# A nanobody against a Sphingomonadales aldehyde-activating protein

On this aldehyde-activating protein from Sphingomonadales, the nanobody covers a largely nonpolar surface formed by strands, neighboring loops and a small piece of helix. All structures and effects described here are predictions, and none rests on a binding measurement.

Target sequence, possibly one domain of the protein: MTQHLEGRCLCGAISYSVAGEPAGQLVCHCRDCQRQTGSACSTIMGVPAAALTINGEPSVFQHEGESGRSVKRFFCGDCGSPLFTEAEASPGVMWVKTGTLDNPDAFTPQVHIWCVSKQSWLETGDVPAAERNP

Starting nanobody: QVQLQESGGGLVQPGGSLRLSCAASGGTSNTWMMSWVRQAPGEGREWVSSIVLKDGSTFYADSVKGRFTIARDNVKNTLYLLMDSLKSDDTAVYYCAKLDVIYGFAYVSHWGQGTQVTVSS

Here is the predicted structure of the unmutated complex.
């Protein structure tokens, strides 16, 4: 069964669509994600990178992530919206920032990761939580 | 125990063809995708192609699209990469990778040992 999702940055200069079923849906509480999003956490869903069609040209920031492996963070250079993350640990996978989806309720988190740095006021409820990567 | 073993690499002339195989043992529960990733000397790893196990969807890097074909034999649990119209830029060690999803986290759970492909005139 093929799912079709669409999203865009705040200003609309970058839009995207995803064909197919996302594999992973997670909430990351690592400090890099908190800083990069300016939020308590990052909500992301994993899709095959080639299933993602991008209109516009995202800017890229490359660095070593919390695991010590290379991470590329894609964002809109005009409005700053973070859009995608590509990690060396999951080649061929693009992690979509679900706050940029046109229908963000399509996101159903399966796990919280990096909870060693989770802000204390935030509740994970019935969703499994891991101190770091699973 | 899961093990991945690649074979089929070798020396070929430009324009030639090769078929790589990756024999998987130990089952594929939790496996989302099987992928080919290559690494040329002095370079980082480059994703080449993937197949999603659930529905058979295939994906290719732009650098190989139209020249390479990924396929899987579900009965033999074997992943293939059919490489046509090979170029010197395709010279690399080719790795088979098993990507699992556990609790929504997708990652490479196992790598093969690699098989060398050399395209040289």
């Amino acid at each position: 069964m093929t799912q079709h999702l669409e999203g865009r940055c705040l200003c609309g200069a970058i839009s995207y669509s995803v064909a197919g079923e996302p594999a992973g849906q997670l909430v990351c509480h690592c400090r890099d994600c908190q800083r990069q999003t300016g939020s308590a956490c990052s909500t992301i869903m994993g899709v095959p990178a080639a299933a993602l069609t991008i209109n516009g040209e995202p800017s890229v920031f490359q660095h070593e992530g919390e695991s010590g492996r290379s991470v590329k963070r894609f964002f809109c250079g005009d409005c700053g919206s973070p859009l995608f993350t590509e990690a060396e640990a999951s080649p061929g996978v693009m992690w979509v920032k679900t706050g940029t989806l046109d229908n963000p309720d399509a996101f159903t988190p399966q796990v919280h990761i990096w909870c060693v740095s989770k802000q204390s006021w935030l509740e994970t409820g019935d969703v499994p939580a891991a101190e770091r990567n699973p | 125990q899961v093990q991945l073993q690649e074979s089929g690499g070798g020396l070929v002339q430009p324009g030639g063809s090769l078929r790589l195989s990756c024999a998987a043992s130990g089952g594929t529960s939790n496996t989302w995708m099987m992928s080919w990733v290559r690494q040329a000397p002095g370079e980082g790893r480059e994703w080449v192609s993937s197949i999603v196990l659930k529905d058979g969807s295939t994906f290719y890097a732009d650098s190989v699209k139209g020249r390479f074909t990924i396929a899987r034999d579900n009965v033999k649990n074997t992943l293939y990469l059919l490489m046509d119209s090979l170029k010197s830029d395709d010279t690399a060690v080719y790795y088979c990778a098993k990507l699992d999803v556990i609790y929504g986290f997708a990652y490479v759970s196992h790598w093969g040992q690699g098989t060398q492909v050399t395209v040289s005139s």

Residues are numbered sequentially along each chain, without an antibody numbering scheme. Each step is made from the running best, initially the starting nanobody, and compared with it.

## CDR1 and CDR3 against the target's strands

Step 1 combines W32L in CDR1 with Y103L, F105L and A106Y in CDR3, and the predicted effect is strongly negative. Beforehand, binder W32 lies against target A23, V47, P48 and V93. Binder Y103 meets target V111, F105 covers target L26, I113, N133 and P134, and A106 touches target W95. The variant cannot be placed reliably on the target, and no single substitution can take the blame.

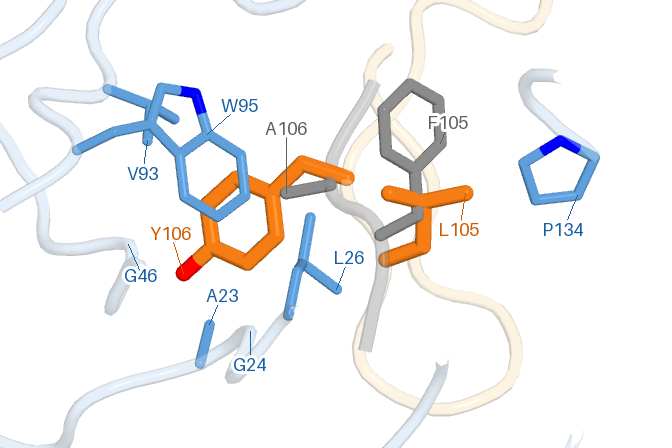
A106Y and F105L near target L26, W95 and P134, with old side chains in gray, new ones in orange and target residues in blue. Each close-up shows one of several predicted models, with close polar atoms joined by dashes; some don't hold up in repeat predictions, and the text doesn't count them.

Step 2, W32D alone, is heavily disfavored by the calculation. No dependable binding arrangement remains. A small, charged aspartate is probably a poor replacement for the broad indole ring that covers the nonpolar patch around target P48 and V93.

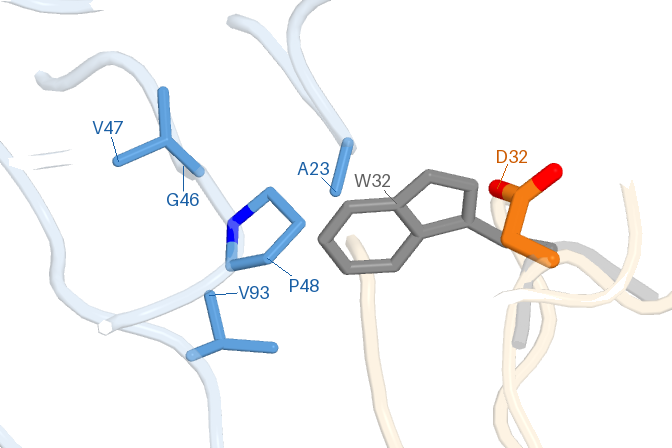
W32D beside target A23, V47, P48 and V93.

In step 3, G104E is predicted to be harmful. The binder's glycine makes a backbone hydrogen bond with the backbone of target Q25, whereas the variant's placement is uncertain. Such a close approach may leave little room for a side chain, or may need glycine's flexibility.

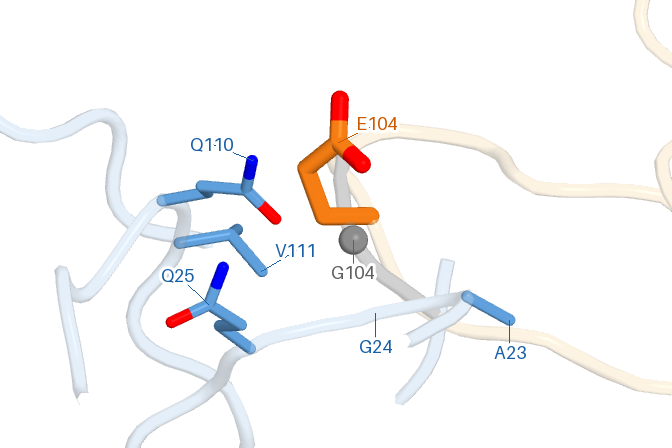
G104E with target G24, Q25, Q110 and V111.

Step 4 introduces A106D, which is predicted to be harmless but brings no gain. The binder shifts, and its residue 106 trades target W95 for P134. Binder W32, M33 and K54 gain contacts with target P22, G92 and E21, respectively, while binder W47, V101 and F105 lose theirs with target P91, A23 and L26. These changes may roughly cancel.

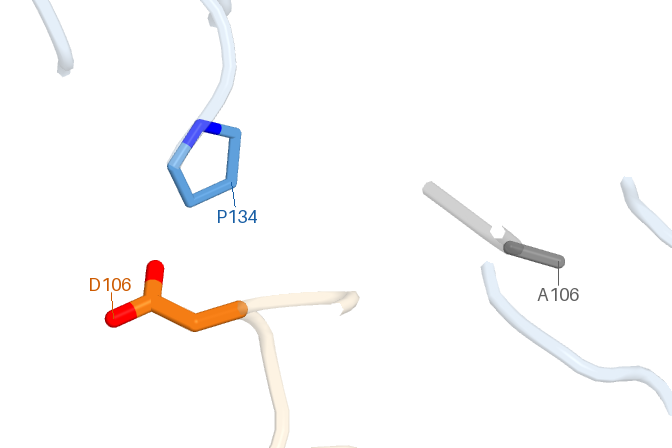
A106D near target P134, with the old binder laid onto the new pose.

The calculation is indifferent to Y103L in step 5. The tyrosine rests on target V111, while leucine only grazes Q110 and V111, so this aromatic contact appears to contribute little.

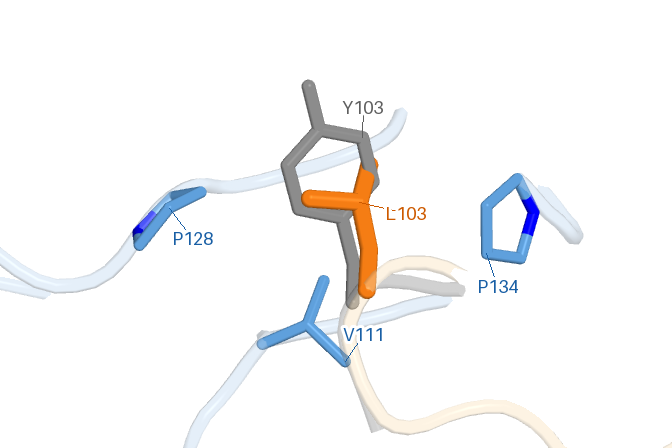
Y103L alongside target V111, P128 and P134.

For F105L, step 6, the predicted effect is neutral. Leucine keeps target L26, N133 and P134 and exchanges I113 for W95, suggesting that an aliphatic side chain can serve this hydrophobic site too. The starting nanobody remains the running best.

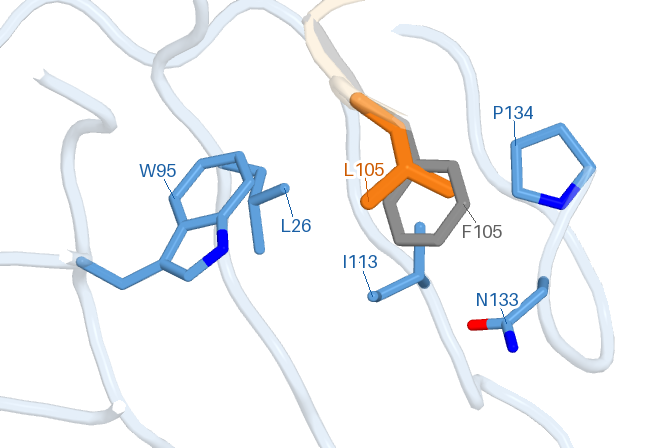
F105L among target L26, W95, I113, N133 and P134.

## Around target A89 and W95

Step 7 makes the CDR3 substitution Y107E, which is favored by the calculation and enters the running best. The tyrosine only skims target A89 and S90; glutamate packs against A89, and binder K54 gains a contact with target E21. Models of later designs also show a salt bridge from E107 to target R69, so nearby positive charge may help explain the preference.

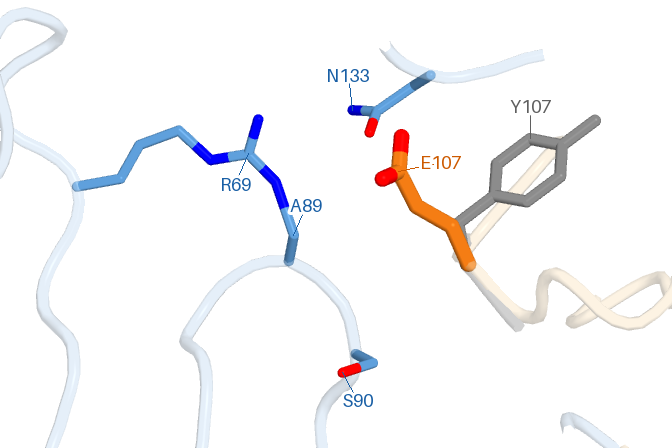
Y107E with target R69, A89 and S90.

E107F, in step 8, has a negative predicted effect. Phenylalanine makes only glancing contact with target A89, much as tyrosine does, and has no charge to complement target R69. Glutamate stays.

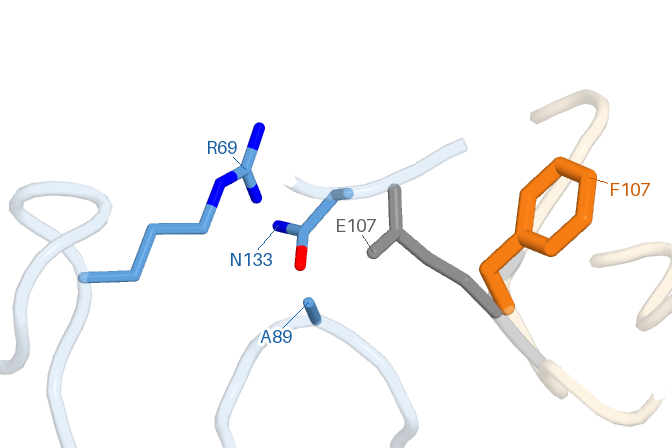
E107F near target R69, A89 and N133.

Step 9 brings together W32L, G104N, F105R and V108S, a set predicted to be very harmful. The original binder residues supply packing around target P48, L26 and P91, along with backbone hydrogen bonds to target Q25 and A89. The variant yields no trustworthy complex. Lost hydrophobic coverage is a plausible cause, but the individual effects cannot be separated.

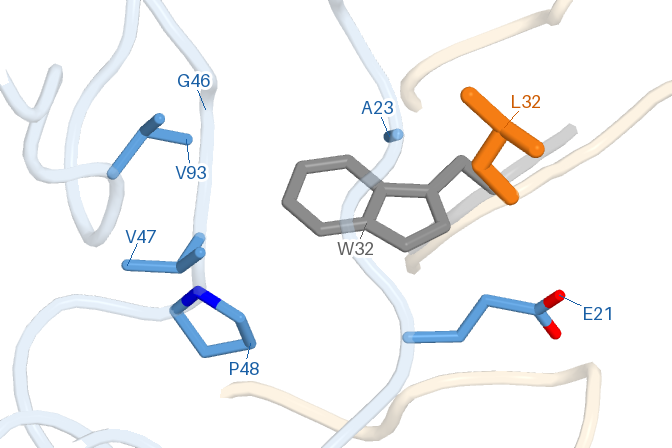
W32L near target A23, V47, P48 and V93, with the variant laid onto the earlier design's pose.

In step 10, A106I is predicted to be helpful and is carried forward with E107. Alanine reaches only target W95, whereas isoleucine also meets A23, G46 and V93. The branched side chain presumably fills a nonpolar hollow, enough to outweigh the loss of binder K54's packing and salt bridge with target E21.

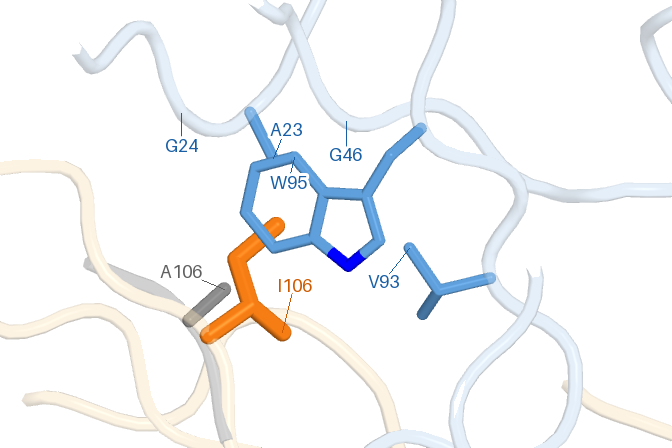
A106I among target A23, G46, V93 and W95.

Step 11, F105Y, is neither favored nor disfavored, and phenylalanine is retained. Tyrosine preserves the packing against target L26, I113, N133 and P134 and adds a hydrogen bond to N133. That bond may only repay the cost of taking the polar groups out of water.

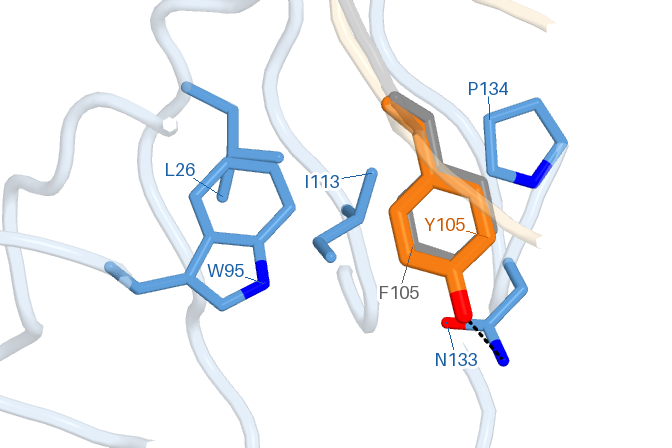
F105Y beside target L26, I113, N133 and P134.

## Target A23, the P91 loop and their surroundings

Step 12 joins F59V in CDR2 to V101Y, I106L and E107D, and the calculation strongly disfavors the combination. Binder V59 keeps target A50 but gives up P48 and A51, and L106 loses target G46. The shorter D107 lacks the salt bridge to target R69 and hardly reaches A89. Binder Y101 replaces packing on target A23 with a hydrogen bond to its backbone, while binder S35 bonds to the backbone of target P91 and binder L99 packs against that proline. The losses seem to outweigh these gains, though no substitution is isolated.

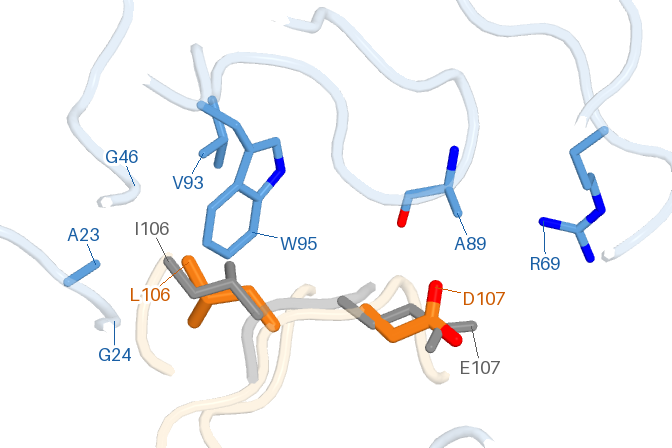
I106L and E107D with target A23, R69, A89, V93 and W95.

Step 13 combines M33G, L99Y, V101N and I106V; the predicted effect is positive, and all four pass into the running best. Where binder L99 touches target S90, tyrosine spreads over S90, P91 and V93 and hydrogen bonds to the P91 backbone. Binder N101 exchanges packing on target A23 for a bond to its backbone, and binder I102 gains target P134. Meanwhile, G33 gives up methionine's contact with target P48, and V106 retains only target A23 and W95. This step alone cannot apportion the credit.

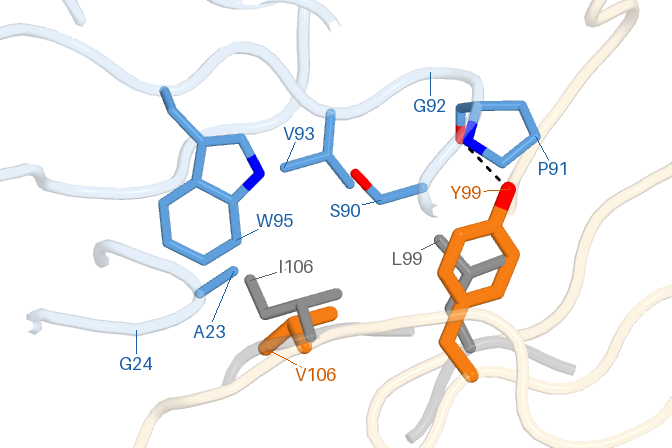
I106V and L99Y near target A23, S90, P91, V93 and W95.

The reversal Y99L in step 14 is disfavored by the calculation. Leucine touches target P91 but loses the hydrogen bond and the contacts with S90 and V93. Elsewhere, binder F59 loses target A51, and binder V106 gains a backbone hydrogen bond to target S90. This comparison isolates a contribution from Y99, probably because its ring covers the loop while its hydroxyl reaches the backbone.

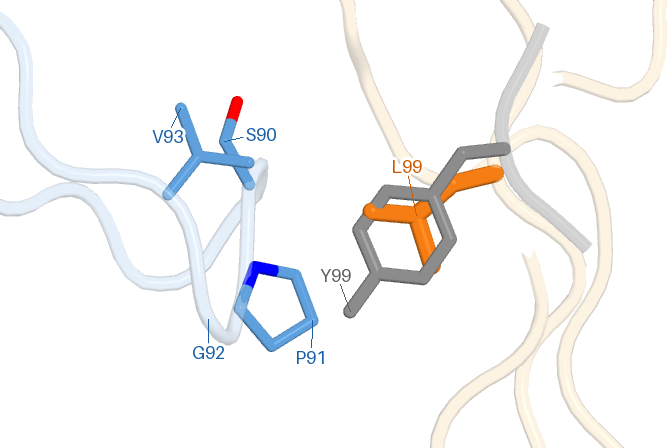
Y99L against target S90, P91, G92 and V93.

Y99K, G104S, V106H and E107F together make step 15, with a large negative predicted effect. In the running best, Y99 holds the target's P91 loop, G104 lightly brushes the strand around target Q25, V106 meets target A23 and W95, and E107 pairs with target R69. The variant's position is too uncertain to show which disruption matters most.

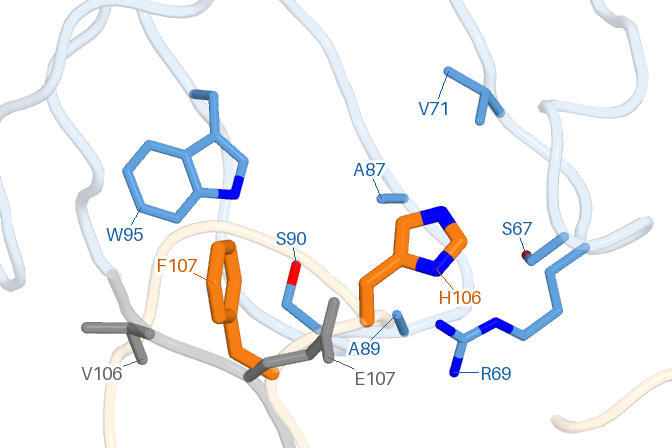
V106H and E107F near target R69, A89, S90 and W95, with the variant laid onto the earlier design's pose.

Step 16, V106I, leaves the prediction essentially unchanged, so valine stays. Both side chains contact target A23 and W95, and in this setting the extra carbon seems to add nothing.

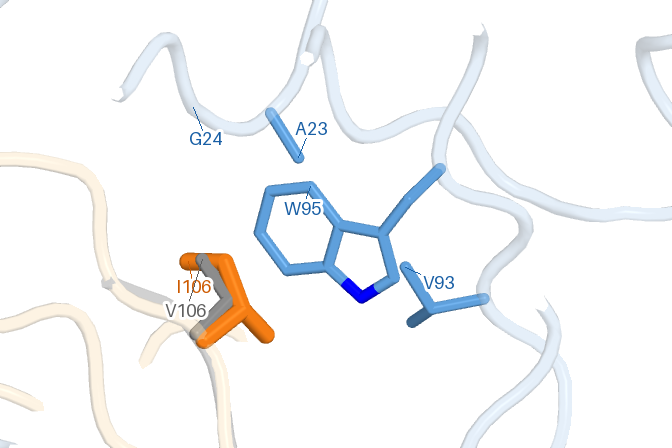
V106I beside target A23, V93 and W95.

In step 17, E107I is predicted to be harmful. Isoleucine still packs against target A89, and binder V106 gains a backbone hydrogen bond to target S90, but the salt bridge to target R69 disappears. Since the packing survives, glutamate's advantage most likely lies in its charge.

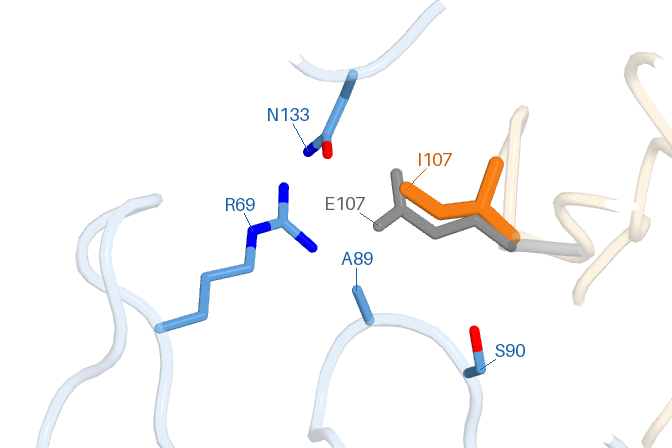
E107I with target R69, A89 and S90.

## The interface as a whole

The overall best is the design from step 13, which the calculation favors over the start by a wide margin, with a confidently modelled interface. Relative to the starting nanobody, it carries M33G, L99Y, V101N, A106V and Y107E.

Final nanobody: QVQLQESGGGLVQPGGSLRLSCAASGGTSNTWGMSWVRQAPGEGREWVSSIVLKDGSTFYADSVKGRFTIARDNVKNTLYLLMDSLKSDDTAVYYCAKYDNIYGFVEVSHWGQGTQVTVSS

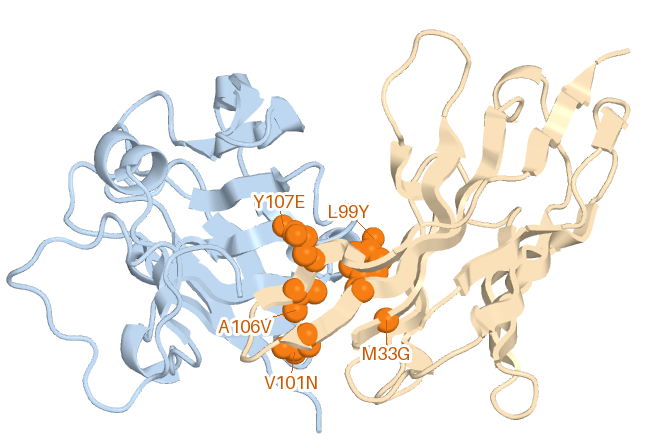
The whole final complex, with the target in pale blue, the binder in pale orange and side chains that differ from the start as orange spheres.

The predictions favor broad nonpolar coverage of this target, supported by well-placed polar groups. The clearest preferences in the binder are tryptophan at 32 over target A23, P48 and V93, tyrosine at 99 on the target's P91 loop, and glutamate at 107 within reach of target R69. At binder position 106, a branched hydrophobic residue, isoleucine or valine, suits the site at target A23 and W95. Position 105 accepts phenylalanine, tyrosine or leucine against target L26 and P134, and position 103 takes leucine as readily as tyrosine.

Other modelled contacts are not tested singly. Binder V37, W47 and V108 gather around target P91, with V108 also pairing with the backbone of target A89. Binder F59 covers target P48, A50 and A51, and binder N101 bonds to the backbone of target A23.

The calculation argues against aspartate at binder position 32, glutamate in place of glycine at 104, leucine in place of tyrosine at 99, and aromatic or aliphatic residues at 107. Combinations that disturb several of the main contacts at once are the most strongly disfavored.